A glutamate on a β-strand marks the site addressed here on a sterol carrier family protein from an unclassified Bifidobacterium. The binder is a 117-residue nanobody (VHH), and both chains are numbered sequentially, without an antibody scheme. All structures and binding effects described are computed; none is measured.

Target sequence: MAAIREQDISKGMAALDQWRKATEAHRGEPLEARLTFSPSGMPRNTWAMAVRYSLYLLENKAPGPGVEVRVAPWGAVKILDGPASDPHNLTPPDVIELEPDVWLRLACGLTKWSEEKDAGRISAIIGERDDLSALLPLD

Starting binder: EVQLVESGGGLVQPGRSLTLSCAASGFTVRTYLMGWYRQAPGKQRELVAAISLLMTYYADSVKGRFTISRDNAKNSIYLQMNSLRPEDTALYYCAAAEKSIDEPDYWGQGTQVTVSS

In silico complex, binder last:
């Protein structure tokens, strides 16, 4: 299952661009301010489409069944090498789950993986693969 | 095989409480995006609450009254429904999503909750 429906790709691109533009005024701010950035007033559908499209970009950059990256409640993808998980469950998934604003800050390059991790924002992990820094930011 | 089995529905008076349970088999609830949905007569099915590895989510109409929870040892999720109102009357479904709460992949058969005097 693709992270975003094919018919929604242009909406996803626009939504991620909106989110990226919202980060531009904040790129020069101290780390503490950048780590707390979350745009107010952005519609729920824009958040959802930005999440789905950014996950689509991640999936294209590092395809494979090995790690589930979930940005609840709007989307998830599987990336990287490894054995596939199975809902019928002889192989449990490796999972990384992020809050939407944490994920979108990383995807847009407002913050780095190490900065969010040191701030305690990258803690919902099952399995050993817990560092996506080489894949970020996304274009 | 994936199964979701809801229980705990019933007839209650306004202002009272119910707890719904959803027992899952064929997958592990901890690693899925799980949710409770409801459908009132003549209306579309709507999200009530969801729980993921990291966080919980609630529809505005139930915030402060309903609480979703997960018991990983029993592979189950629950919906505690307090201060019930007649407009909460609906068939309540448990669902599991691999990707998005807007498109669940697996559904239970539902349990009826009726709130009336």
């Amino acid at each position: 299952m693709a992270a975003i429906r094919e018919q929604d790709i242009s909406k996803g691109m626009a939504a991620l661009d909106q989110w990226r533009k919202a980060t531009e005024a904040h790129r020069g701010e101290p780390l503490e301010a950048r780590l707390t950035f979350s745009p107010s007033g952005m519609p729920r559908n824009t958040w959802a489409m930005a999440v789905r499209y950014s996950l689509y970009l991640l999936e294209n950059k590092a395809p494979g069944p090995g790690v589930e990256v979930r940005v609840a409640p709007w989307g998830a993808v599987k990336i990287l090498d490894g054995p596939a998980s199975d809902p019928h469950n002889l192989t449990p998934p490796d999972v990384i789950e992020l809050e939407p604003d944490v994920w979108l800050r990383l995807a847009c390059g407002l913050t780095k993986w190490s900065e969010e991790k040191d701030a305690g924002r990258i803690s919902a992990i099952i399995g050993e693969r817990d560092d996506l820094s080489a894949l970020l930011p996304l274009d | 095989e994936v199964q979701l089995v809801e229980s705990g529905g019933g007839l209650v008076q306004p202002g009272r409480s119910l707890t719904l349970s959803c027992a899952a088999s064929g997958f592990t609830v901890r690693t899925y995006l799980m949710g409770w949905y409801r459908q009132a007569p003549g209306k579309q099915r709507e999200l009530v609450a969801a729980i993921s590895l990291l966080m919980t989510y609630y529809a505005d109409s139930v915030k402060g009254r309903f609480t979703i929870s997960r018991d990983n040892a029993k592979n189950s999720i629950y919906l505690q429904m307090n201060s019930l109102r007649p407009e909460d009357t609906a068939l309540y479904y448990c669902a599991a999503a691999e990707k998005s709460i807007d498109e669940p992949d697996y559904w239970g058969q539902g349990t009826q909750v009726t709130v009336s005097s």

In the starting model, binder CDR2 hydrogen-bonds to that glutamate, Glu97. CDR1 meets the target loop at Pro87 and His88, while CDR3 reaches target Met1, Arg52 and the stretch from Pro73 to Ala76. Each candidate is built from the current lead, initially this design, and compared with it.

## Candidate 1: R30S+L33K

The R30S+L33K variant's predicted engagement with the target fades. In the lead, binder Arg30 rests against target Ile126 and binder Leu33 against target Pro73. The variant cannot be placed reliably. Shortening one side chain and putting a charge beside the proline may both cost nonpolar contact.

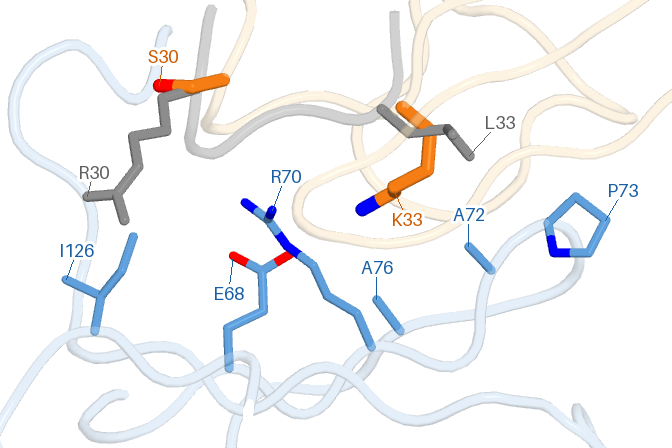
R30S and L33K, with old side chains in gray, new ones in orange and target residues, including Pro73 and Ile126, in blue. Each close-up shows one of several predicted models, with close polar atoms joined by dashes; the text counts only contacts that most of the models share.

## Candidate 2: L54G+K99Y+S100F

According to the prediction, L54G+K99Y+S100F makes the binder worse at holding the target. Binder Leu54 ordinarily covers target Glu97 to Glu99 and Ala124, while binder Lys99 and Ser100 hydrogen-bond to target Met1 and Arg52, respectively. No dependable complex emerges, and the loss of the leucine cannot be separated from the addition of two rings.

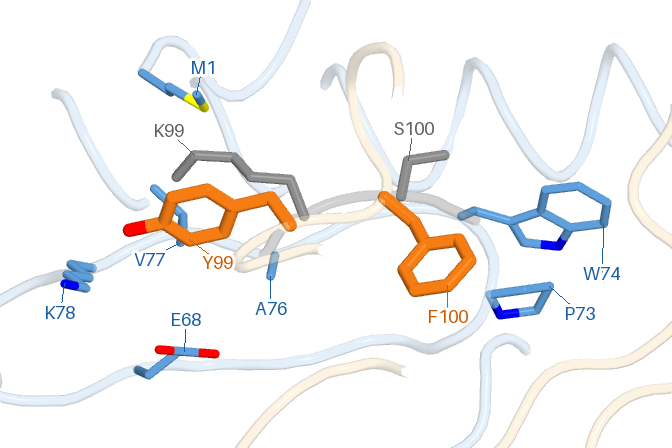
K99Y and S100F beside target Met1, Trp74 and Ala76.

## Candidate 3: S100V

Carrying S100V, the binder is expected to attach less firmly. Valine lacks the hydroxyl with which binder Ser100 bonds to target Arg52, and its branching near the backbone may restrict the loop. Both explanations are tentative because the variant's placement is uncertain.

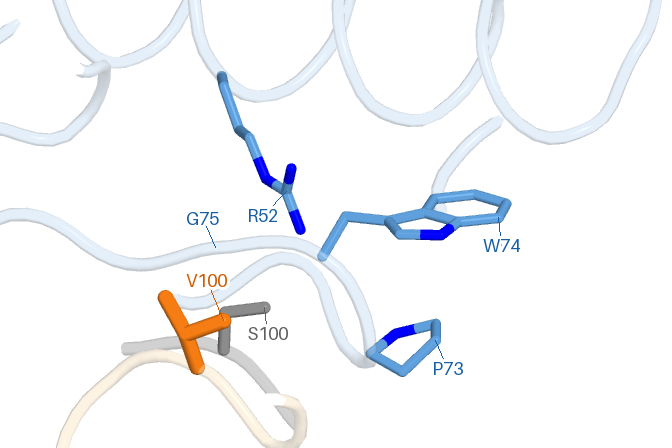
S100V near target Arg52, Pro73 and Trp74.

## Candidate 4: G26T+L53Y+M55K

The set G26T+L53Y+M55K ranks below the current lead in predicted binding. In the lead, binder Gly26 shares a backbone hydrogen bond with target His88, and binder Leu53 and Met55 lie against target Glu97 and Glu99, respectively. Threonine may restrict a backbone that glycine leaves flexible, but without a reliable structure no single swap can be blamed.

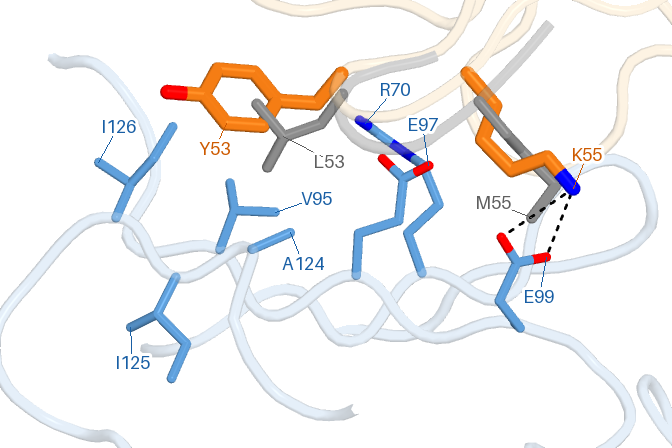
L53Y and M55K among target Arg70, Glu97, Glu99 and Ile126.

## Candidate 5: Y32L+L54V+E103Q

Y32L+L54V+E103Q leaves the modelled hold on the target looser. Binder Tyr32 and Glu103 only graze the target, whereas binder Leu54 sits against target Glu97, Leu98, Glu99 and Ala124. Valine's shorter reach is one plausible cause, although the swaps arrive together and yield no settled pose.

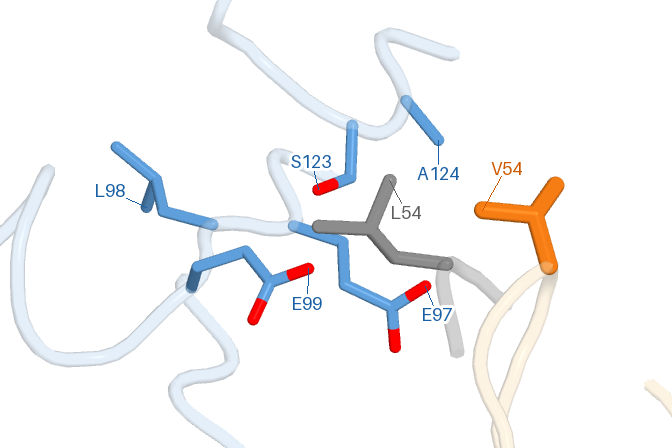
L54V beside target Glu97, Leu98, Glu99 and Ala124.

## Candidate 6: L53R

The binder bearing L53R performs about like the current lead in the prediction. Binder Leu53 contacts target Glu97, Ala124 and Ile126; arginine merely brushes target Pro93, Val95 and Glu97. The binder shifts, and its Met55 gains contact with target Glu97 and Leu98, perhaps offsetting CDR1 losses at target Arg70, Pro87 and Ile126. The swap is not kept.

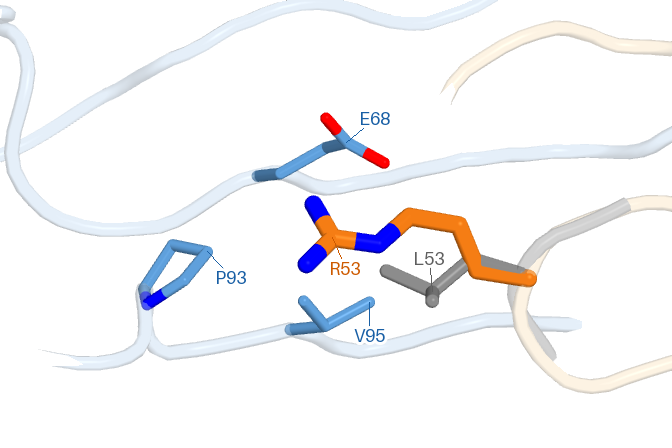
L53R near target Glu68, Pro93 and Val95, with the old binder laid onto the new pose.

## Candidate 7: Y57R

With Y57R, computed engagement with the target weakens. Binder Tyr57 lies on target Ala72 and Pro73 and hydrogen-bonds to the alanine's backbone. The variant has no trustworthy pose, but a flexible, charged side chain is probably a poor substitute for a ring on this small nonpolar patch.

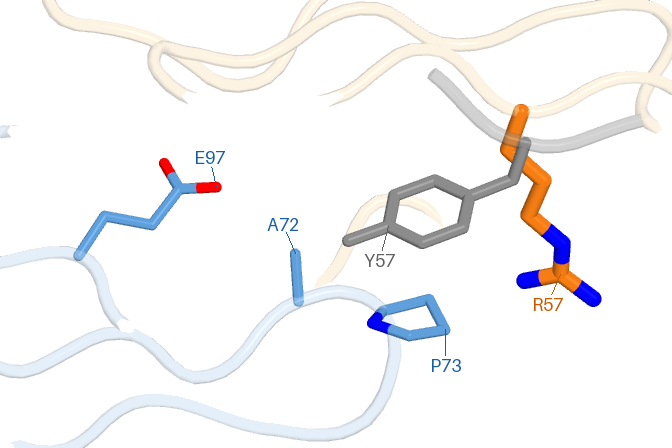
Y57R beside target Ala72, Pro73 and Glu97.

## Candidate 8: S52R+K99H

The prediction has S52R+K99H making the binder worse at holding the target. The swaps remove the hydroxyl of binder Ser52, which bonds to target Glu97, and the long chain of binder Lys99, which reaches target Met1. Arginine could in principle pair with the glutamate but may not fit; the modelled complex is too uncertain to tell.

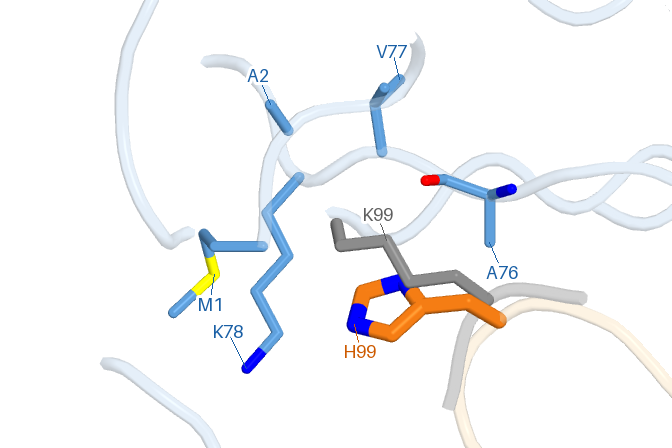
K99H near target Met1, Ala76 and Lys78.

## Candidate 9: K99G+S100Y

Carrying K99G+S100Y, the binder is predicted to attach about as firmly as before. Binder Gly99 gives up the lysine's bonds to target Met1, Gly75 and Ala76, but binder Tyr100 now covers Met1 and Gly75. Binder Glu98 gains a salt bridge to target Lys78, while binder Ile101 loses target Pro73. Gains and losses appear to cancel, and the starting design remains the lead.

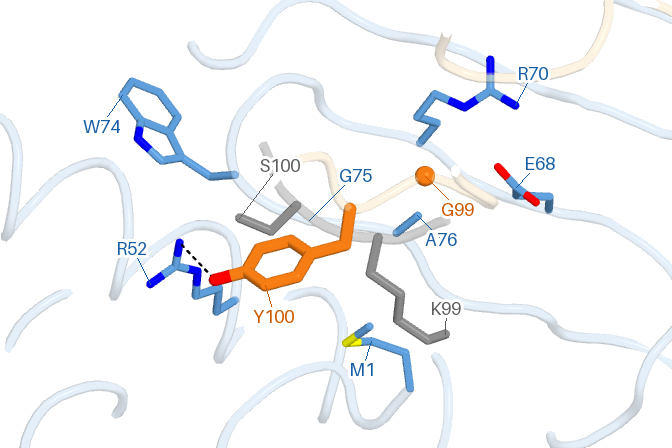
K99G and S100Y among target Met1, Arg52, Gly75 and Ala76.

## Candidate 10: T28Y+M55I

The pair T28Y+M55I outranks the current lead in predicted binding. Binder Thr28 has no steady partner, whereas tyrosine lies along target Pro87 to Leu90. Binder Met55 contacts only target Glu99; isoleucine adds target Ala72, Glu97, Leu98 and Ser123, plus a backbone hydrogen bond to Glu97. Binder Phe27, Arg30 and Leu53 lose some packing, but the broader coverage seems to outweigh this. Either swap may be responsible, and both are carried forward.

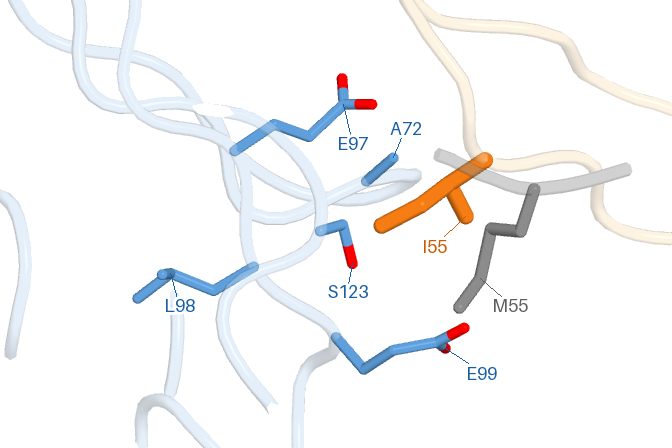
M55I among target Ala72, Glu97, Leu98, Glu99 and Ser123.

## Candidate 11: F27R

F27R leaves the predicted hold looser than that of the new lead. Binder Phe27 now only skims target Pro87 and His88, so its contacts do not explain the result, and the variant cannot be positioned with confidence. The ring may instead support the shape of CDR1.

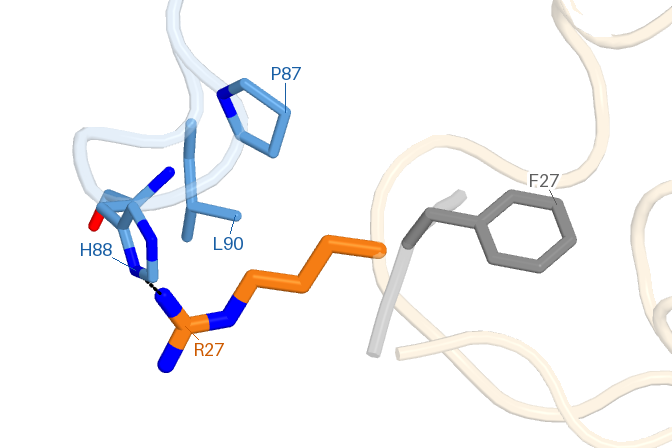
F27R near target Pro87, His88 and Leu90.

## Candidate 12: S52D+Y57M+I101Y

The binder bearing S52D+Y57M+I101Y falls far below the current lead in the calculation. Aspartate replaces binder Ser52, a hydrogen-bond partner of target Glu97, with a charge likely to repel it. Binder Tyr57 and Ile101, both resting on target Pro73, change at the same time. No credible pose results, and each swap's share is unknown.

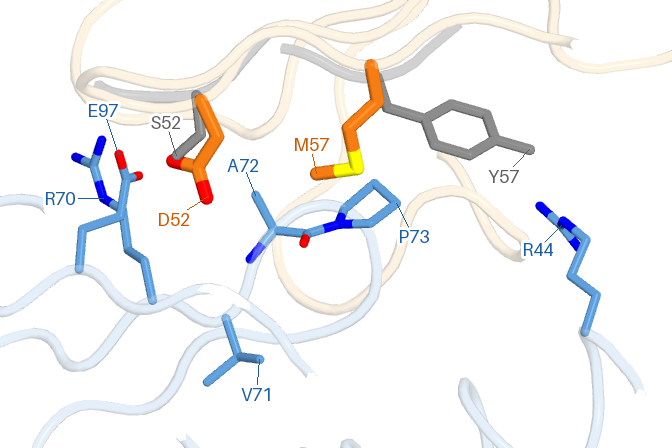
S52D and Y57M near target Arg70, Pro73 and Glu97, with the variant laid onto the earlier design's pose.

## Candidate 13: S52T

The S52T variant's predicted engagement fades sharply. Threonine retains a hydroxyl like the one binder Ser52 offers target Glu97, yet no reliable complex forms in the model. The position apparently has no room for an extra methyl group, a reading consistent with the arginine and aspartate candidates.

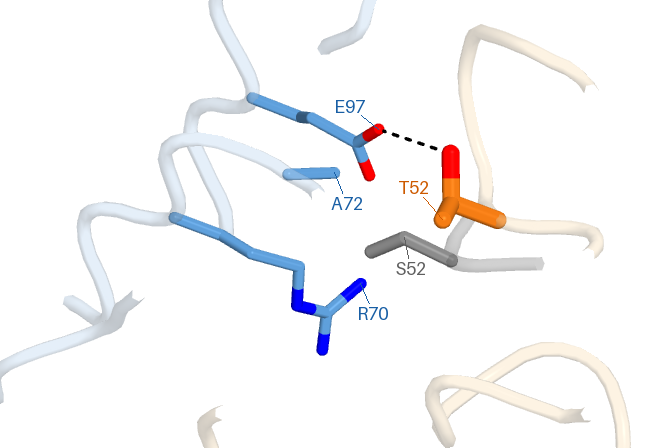
S52T beside target Arg70, Ala72 and Glu97.

## Candidate 14: L33F

According to the prediction, L33F makes the binder better at holding the target. In the current lead, binder Leu33 packs only against target Ala72; phenylalanine spans target Arg70, Ala72, Pro73, Gly75 and Ala76. A flat ring probably suits this surface of mostly small residues. Although binder Tyr28 loses its packing against target His88, the swap joins the lead.

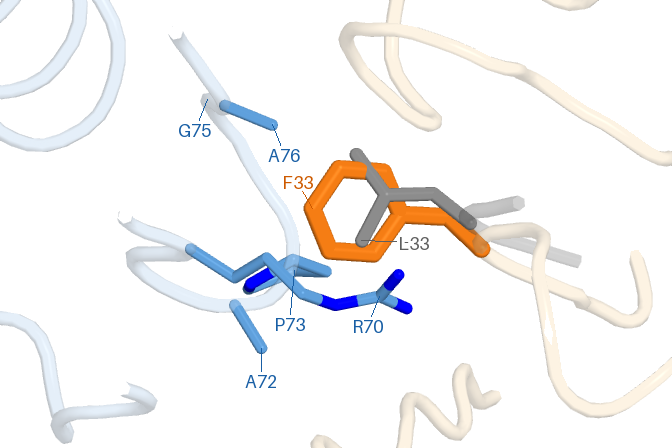
L33F against target Arg70, Ala72, Pro73, Gly75 and Ala76.

## Candidate 15: Y28T+L53Y+S100G

Carrying Y28T+L53Y+S100G, the binder is expected to attach far more firmly. Binder Tyr53 keeps the backbone bond to target Glu97 and trades the leucine's contact with target Ile126 for Arg70, Val95 and Ile125. Binder Gly100 gives up the serine's contacts with target Trp74 and bonds to target Arg52 through its backbone. Binder Leu47 and Ile101 now meet that tryptophan, possibly because glycine frees space. Restoring binder Thr28 forfeits contact with target Leu90.

All three swaps are carried forward, and none can be credited alone. L53Y also appears in the lower-ranked candidate 4, so the accompanying residues evidently matter.

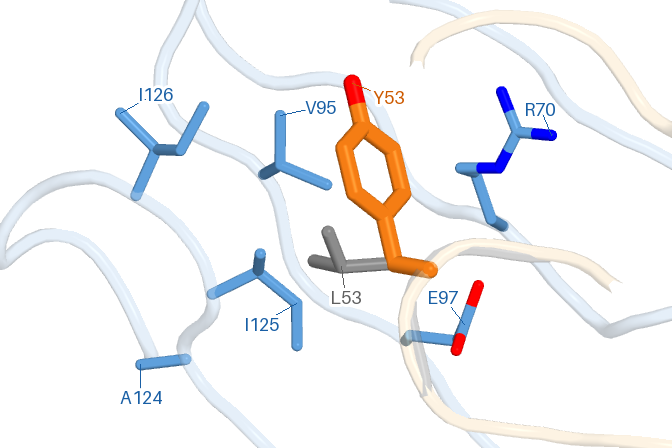
L53Y among target Arg70, Val95, Glu97 and Ile125.

## Candidate 16: Y57T+D102S

The pair Y57T+D102S trails the current lead in computed binding. Binder Thr57 still touches target Pro73 but, unlike tyrosine, misses Trp74, and binder Ser102 loses the aspartate's contact with target Ala48. Binder Ile101 also leaves the tryptophan, and binder Gly100 loses its bond to target Arg52. The smaller side chains seem to leave this region less well enclosed, and neither is kept.

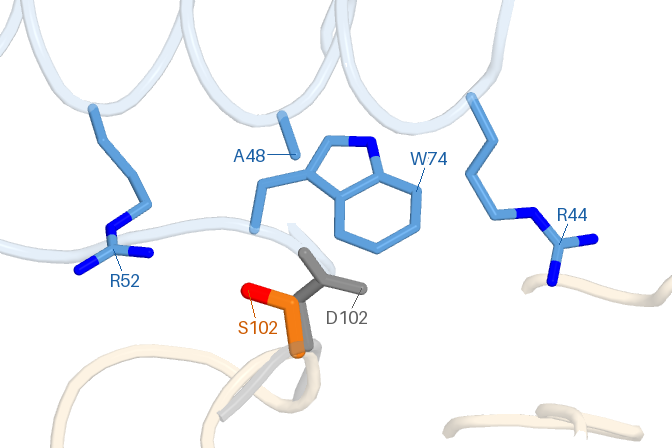
D102S near target Arg44, Ala48, Arg52 and Trp74.

## Candidate 17: Y53R

Y53R loosens the predicted hold on the target. Binder Arg53 forms a salt bridge with target Glu68 and still lies against target Arg70 and Val95, but it loses target Ile125 and the backbone bond to Glu97. Its charge also sits close to that of Arg70. These costs probably exceed the value of the salt bridge, and tyrosine stays.

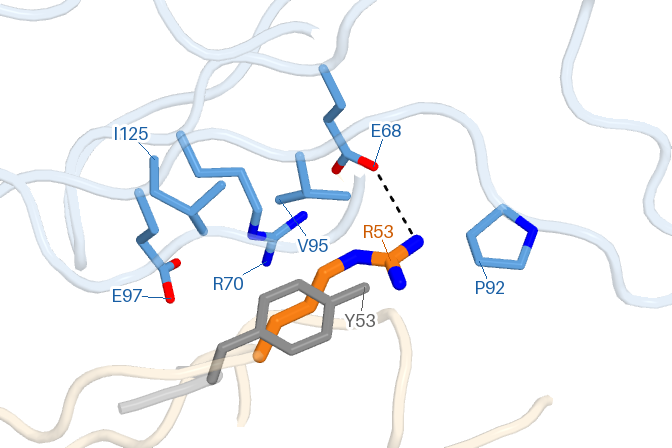
Y53R among target Glu68, Arg70, Val95, Glu97 and Ile125.

## The final design and what the target favors

Candidate 15 is the best design overall, with predicted binding far better than the start's. It differs from the start by L33F+L53Y+M55I+S100G.

Final binder: EVQLVESGGGLVQPGRSLTLSCAASGFTVRTYFMGWYRQAPGKQRELVAAISYLITYYADSVKGRFTISRDNAKNSIYLQMNSLRPEDTALYYCAAAEKGIDEPDYWGQGTQVTVSS

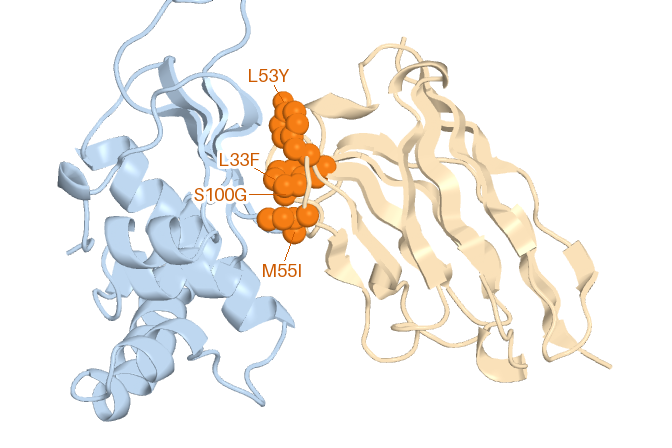
The final complex, with the target in pale blue, the binder in pale orange and side chains that differ from the start as orange spheres.

The predictions favor a binder whose CDR2 is anchored on target Glu97, through the backbone of positions 53 to 55 and a small hydroxyl side chain, serine, at 52. Around that anchor, the best model has tyrosine at binder position 53, leucine at 54 and isoleucine at 55. They also favor covering target Ala72 to Ala76 with rings at binder positions 33 and 57 and aliphatic side chains at 47 and 101, alongside glycine at 100. Binder Lys99 reaches target Met1, and binder Glu103 pairs with target Arg5 and Arg52, though neither is tested alone. A ring at binder position 28 appears dispensable.

On the binder, the predictions argue against anything larger than serine at 52, valine at 100, and arginine in place of the rings at 27, 53 or 57.